Researcher: The target is large ribosomal subunit protein uL11: MAAKAAKKSGEIIGRLRTYIPAGKASASPPLGPQLGQKGVNISQFCKEFNDKTKDFKPGVPIPTRITFKADRSYTFETTMPPVSYFLKQAAGIEKGASKPGREIAGLVTFKHIYEIAKVKKTDKVFQNASLETVCKSIIGSARSMGIQVIDGRTVDDSG

The starting design is a 94-residue minibinder: MEKKIKKFLEKMMDKVKKMYYEENGIEPLISSAEFNFYANQMYDIVMKYKDIDKEELKEELEEQLESILEETAFSEEIEKYAWEKLEKLLELIN

Predicted starting complex, target first:
Amino acid sequence: MAAKAAKKSGEIIGRLRTYIPAGKASASPPLGPQLGQKGVNISQFCKEFNDKTKDFKPGVPIPTRITFKADRSYTFETTMPPVSYFLKQAAGIEKGASKPGREIAGLVTFKHIYEIAKVKKTDKVFQNASLETVCKSIIGSARSMGIQVIDGRTVDDSG
Amino acid sequence: MEKKIKKFLEKMMDKVKKMYYEENGIEPLISSAEFNFYANQMYDIVMKYKDIDKEELKEELEEQLESILEETAFSEEIEKYAWEKLEKLLELIN
Repeated sequence: MAAKAAKKSGEIIGRLRTYIPAGKASASPPLGPQLGQKGVNISQFCKEFNDKTKDFKPGVPIPTRITFKADRSYTFETTMPPVSYFLKQAAGIEKGASKPGREIAGLVTFKHIYEIAKVKKTDKVFQNASLETVCKSIIGSARSMGIQVIDGRTVDDSG
Repeated sequence: MEKKIKKFLEKMMDKVKKMYYEENGIEPLISSAEFNFYANQMYDIVMKYKDIDKEELKEELEEQLESILEETAFSEEIEKYAWEKLEKLLELIN
């Protein structure tokens, strides 16, 4: 209780948006210093974040919004990983093309696009869009990264 | 008017992307196609509500922008710019 009566407890004093690796939040830079500047218990945040993200593959970039309050408490929210992350995983690459349109850095199928769209549609920003519209956006993302989308057609659709 | 609103939203998203690059020296994890998708979402909200309810339009656009920002790791400066442009958009729809 160090604050003077002029400032209300629980008032929002700031926000931080960052990508935090799933299951791997730690006191290391840049996260630790960012939290420390706000007076937050760094170890407790990391434990809570890592527990919340335990079902993801470790290291996956998780978009995270942290809200800081005057009493040194916080809340945080997460969304699904970026489309670019899912595309790189599906194509088996670490980087997109340096010259999109002239070189191909990797390949994905329309099935990959569909599965990524289903995952991303759980985020609020995508929930009102049709799956087809989300897929078109993801195809555009793949193209901008130099990832070619191919028809992964198989004969097992002979049913 | 419809084209003016669409261009406004596209320019807003282009500027956000440029601001991110200027701050970080790298492109955002959000692709140009995703930024276009976001612009089209806001455009669709404007077209749905502009002739129905001014308060509902404002609320829906604010909620949509917040959901877009939840997908990103934008700085407070970029977030402030985006909210200022939303206010300008509401004035434009007048």

Where do they meet?

Modeller: Binder helix 2 lies against target V125, F126 and S137, while helix 3 reaches target R17, K120 and K124. Every structure and change in binding here is computed, not measured. Each design is compared with the parent, the best one so far.

Researcher: Which binds more tightly, the Q64M variant or the starting design?

Modeller: The variant is predicted to, and becomes the parent. In helix 3, glutamine and methionine both only graze target V125. Binder F37 gains contact with that valine, while binder Q41 loses a hydrogen bond to its backbone. A nonpolar neighbour may suit the valine better.

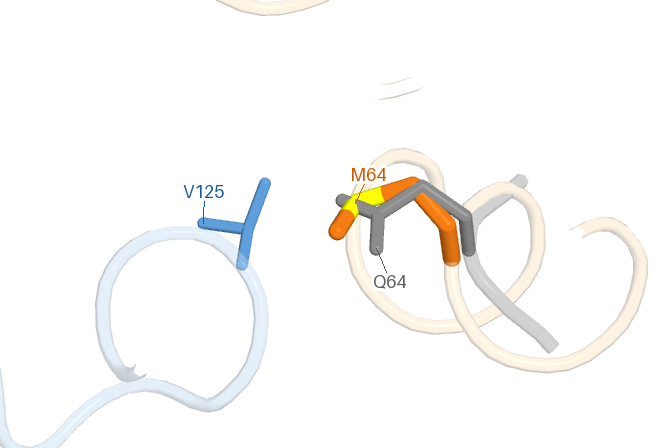
Q64M beside target V125, with the old side chain gray, the new one orange and target residues blue. These views use one predicted model apiece and draw its polar contacts as dashes; the discussion ignores those that don't recur across predictions.

Researcher: With F37V/E66Y, would the complex be more or less stable?

Modeller: Far less stable, by prediction. In the parent, binder F37 rests against target V125, F126, A129, T133, V134 and S137, and binder E66 forms salt bridges with target R17 and R65. The variant cannot be placed reliably; lost bulk, lost charge or both could be responsible.

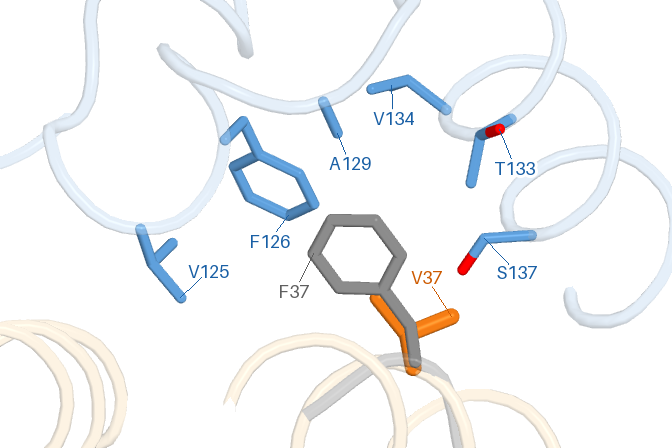
F37V laid onto the parent's pose, with target V125, F126, A129, T133, V134 and S137.

Researcher: True or false: with I30E, the binder no longer binds as well as the parent.

Modeller: False; predicted binding improves, and I30E is kept. The loop isoleucine brushes target Y19, whereas glutamate finds no lasting partner. The gain may come from a shifted pose: binder Y21 hydrogen-bonds to target S144, binder I26 meets target P100, and binder E27 pairs backbones with target S98.

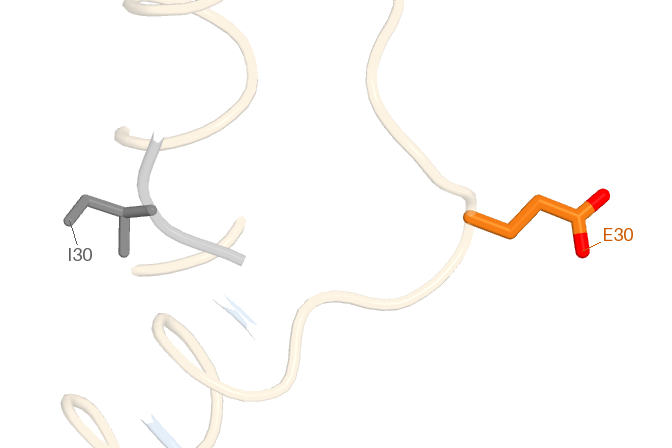
I30E, with the old binder laid onto the new pose and no target residue near enough to draw.

Researcher: Consider E27F/L69Y. Does it raise, lower or preserve binding?

Modeller: It sharply lowers predicted binding. Binder E27 bonds to target S98, lies against K99 and forms a salt bridge with R102; phenylalanine keeps none of this. In helix 3, tyrosine only skims target R17, where leucine packed. Either edit could carry the cost.

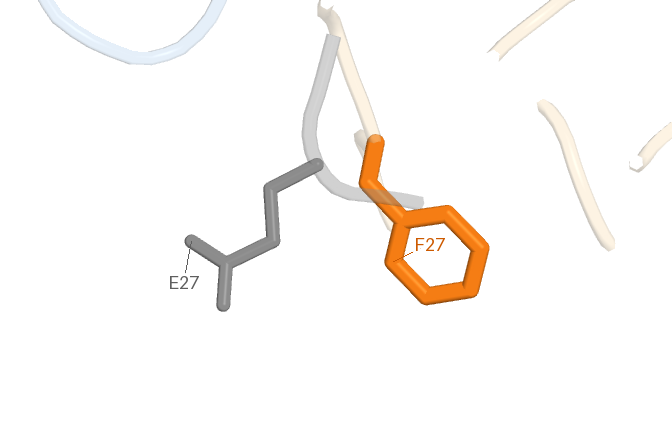
E27F, with the old binder overlaid on the new pose and no target residue within drawing range.

Researcher: Does Y21A/E71R weaken binding?

Modeller: Yes, greatly in the prediction, and no dependable pose emerges. Alanine cannot make binder Y21's hydrogen bond from helix 1 to target S144. Arginine reverses the charge of binder E71, which pairs with target K120. Both losses plausibly matter, but they are not separated.

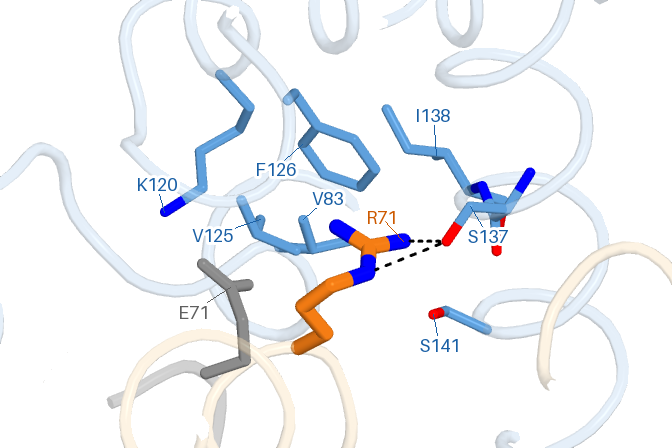
E71R among target residues including V83, K120, V125 and F126.

Researcher: What happens to binding with E27K/L29D?

Modeller: It is expected to fall steeply. The pose moves, and neither new loop residue holds onto the target. Lysine removes the salt bridge to target R102, and aspartate gives up leucine's packing against target P100 and R143, suggesting that this loop helps anchor the parent.

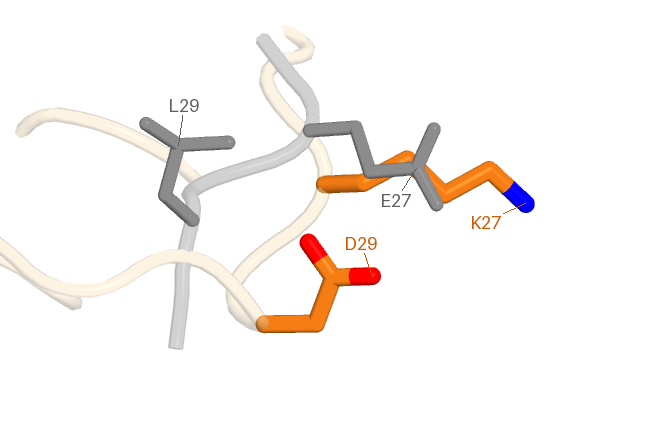
E27K/L29D, with the old binder laid onto the new pose and no target residue close enough to show.

Researcher: Compare E70D/F74A with the parent: which binds more tightly?

Modeller: The variant does in the model, so both edits carry forward. Binder E70 forms a salt bridge with target R65, while the shorter aspartate pairs with both R17 and R65. Binder F74, in a loop, has no steady partner, and alanine grazes target R17. The added charge pairing may help, though neither edit is tested alone.

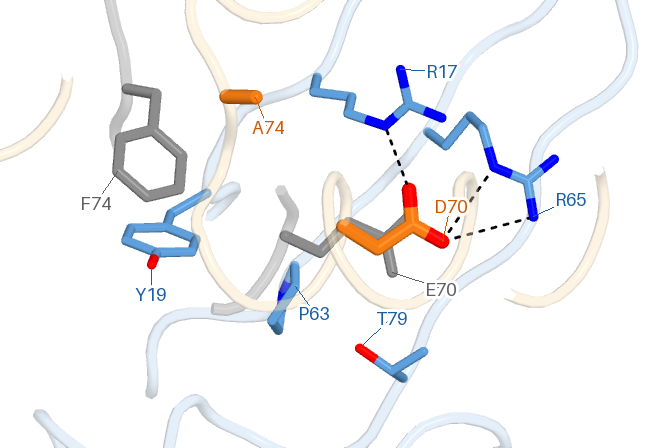
E70D/F74A with target R17, Y19, P63, R65 and T79.

Researcher: Would E30I/E56K make the complex more or less stable?

Modeller: About equally stable, as computed, so the parent stays. Binder position 56 holds no steady contact either way. Restored I30 brushes target Y19, and the pose shifts, trading contacts around target P100 for binder L29 packing against target Y19, P61 and P82. The contacts don't explain why undoing I30E appears harmless here.

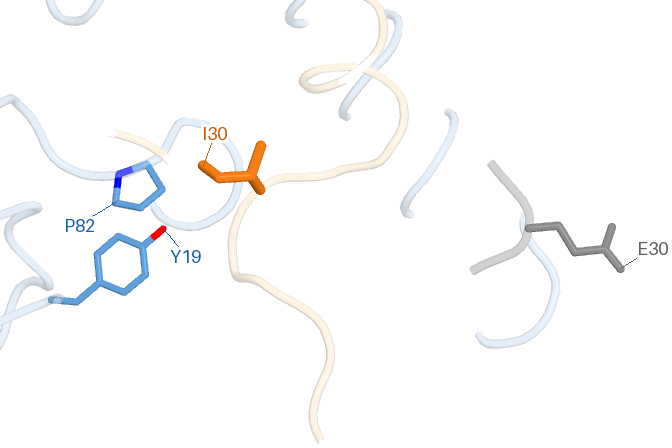
E30I near target Y19 and P82, with the old binder laid onto the new pose.

Researcher: True or false: D70S/E71K binds less well than the parent.

Modeller: True, as predicted. Serine loses the salt bridges to target R17 and R65. In a shifted pose, lysine pairs with target D123 but sits near the like-charged K120. Its new partner apparently fails to offset the combined losses.

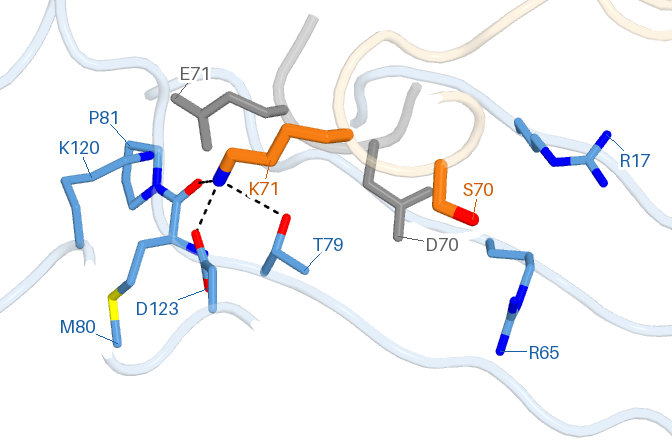
D70S/E71K with target residues including R17, R65, K120 and D123.

Researcher: Does E71Y raise, lower or preserve binding?

Modeller: It lowers modelled binding. Tyrosine keeps the hydrogen bond to target V83's backbone and packs against V125 and F126, but the salt bridge to target K120 becomes a hydrogen bond, and the pose moves. Negative charge seems more useful here than added packing.

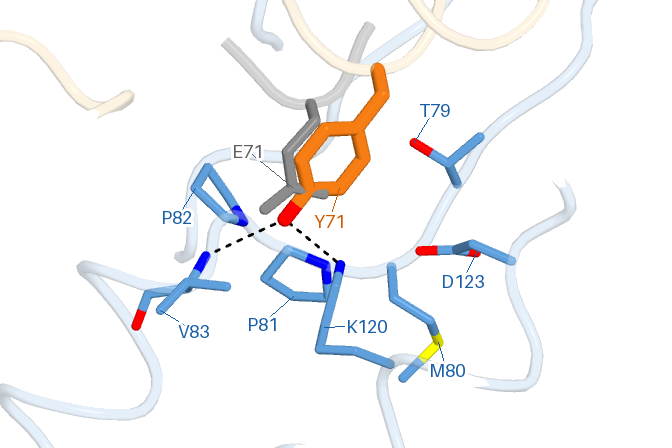
E71Y with target residues including V83, K120 and D123.

Researcher: Does F37Q weaken binding?

Modeller: Yes, the predicted loss is large. Phenylalanine covers target V125, F126, A129, T133 and S137; glutamine only just reaches the last three, and the binder shifts. A flexible polar side chain probably cannot replace the ring on this largely nonpolar patch.

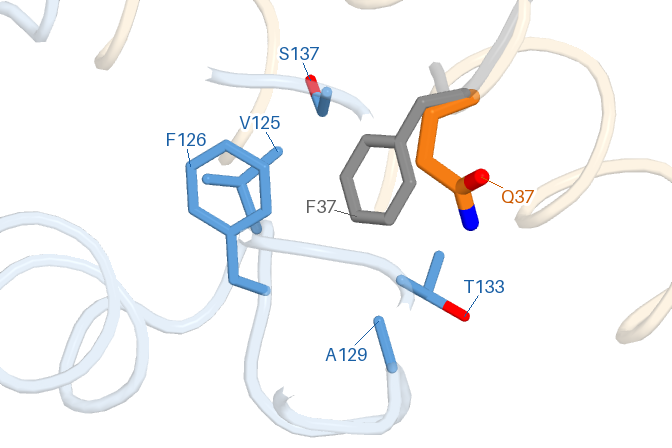
F37Q with target V125, F126, A129, T133 and S137.

Researcher: What happens to binding in the A74Y variant?

Modeller: It is expected to stay put, and the edit is not kept. Tyrosine lies against target R17 and Y19, where alanine made scant contact. Losses elsewhere, including binder E66's salt bridge to target R15, may cancel that gain.

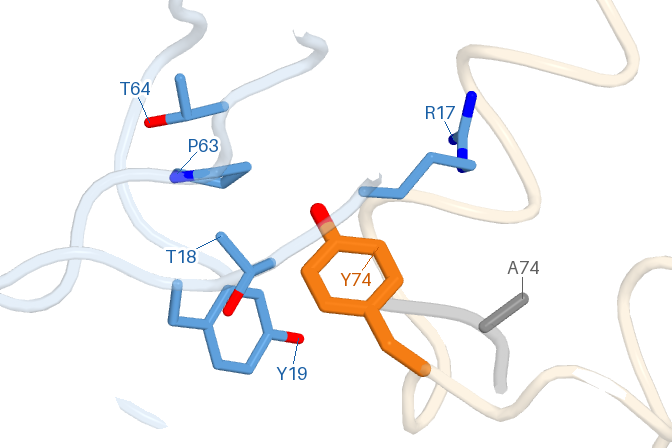
A74Y with target R17, T18, Y19, P63 and T64.

Researcher: Which binds more tightly, E34Y or the parent?

Modeller: The parent, by a wide predicted margin. In helix 2, glutamate hydrogen-bonds to target S141. Tyrosine instead presses against target V83, F126, S137, I138 and S141, while contacts with target S98, P100 and S144 are lost. Its bulk may push the binder out of position.

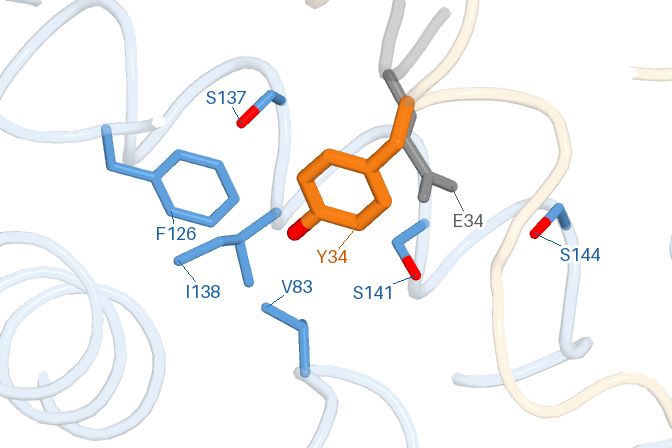
E34Y with target V83, F126, S137, I138, S141 and S144.

Researcher: With E34N, would the complex be more or less stable?

Modeller: About equally stable in the model, so the parent remains. Asparagine keeps the hydrogen bond to target S141 and nestles against G140. A modest polar side chain seems sufficient, even without charge.

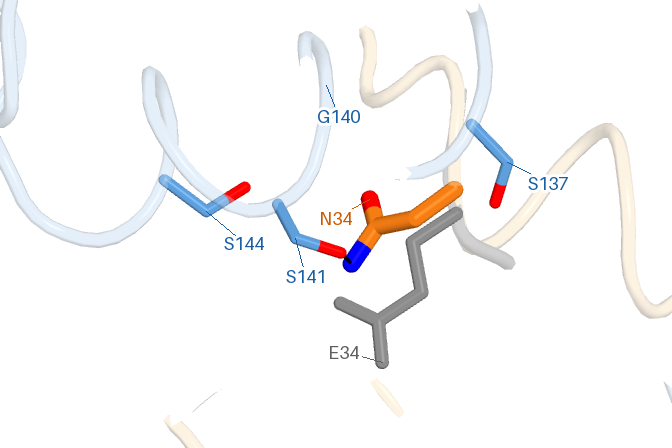
E34N with target S137, G140, S141 and S144.

Researcher: True or false: F37R binds less well than the parent.

Modeller: True; predicted binding is far weaker. Of phenylalanine's target partners, arginine keeps only F126, and binder E34 loses its hydrogen bond to target S141. Size alone appears insufficient, probably because this patch accommodates charge poorly.

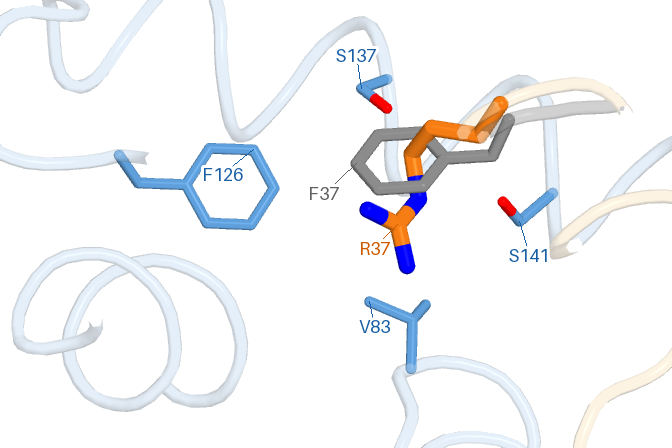
F37R with target V83, F126, S137 and S141, the old binder laid onto the new pose.

Researcher: Which design is best overall?

Modeller: I30E/Q64M/E70D/F74A, which has a confidently modelled interface and is predicted to bind far better than the start: MEKKIKKFLEKMMDKVKKMYYEENGIEPLESSAEFNFYANQMYDIVMKYKDIDKEELKEELEEMLESILDETAASEEIEKYAWEKLEKLLELIN

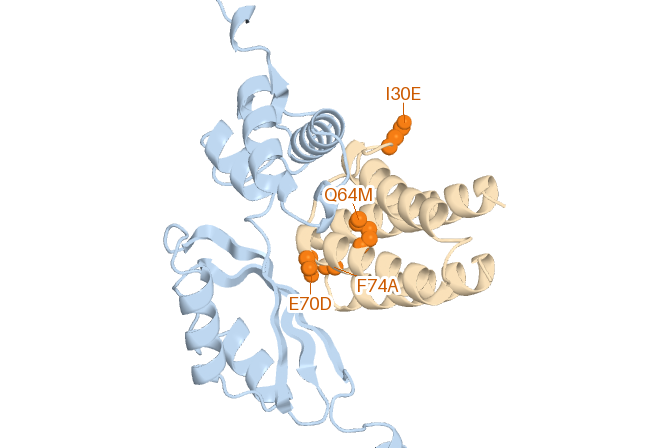
The final complex, with the target pale blue, the binder pale orange and side chains that differ from the start as orange spheres.

Researcher: What does this target want from a binder?

Modeller: The predictions favor a nonpolar centre flanked by acids. Binder F37 covers the patch around target V125 and F126, with binder M64 alongside. Binder E66 and D70 face target R17 and R65, and binder E71 pairs with target K120. Binder position 34 suits glutamate or asparagine, hydrogen-bonding to target S141.

In the favored pose, binder Y21, E27 and L29 engage target S144, R102 and P100 respectively, though the evidence for them, as for binder positions 66 and 70, comes from paired edits. The predictions argue against polar or charged residues at binder position 37, a bulky ring at 34, and replacing the acid at 71. Extra packing alone does not ensure better predicted binding.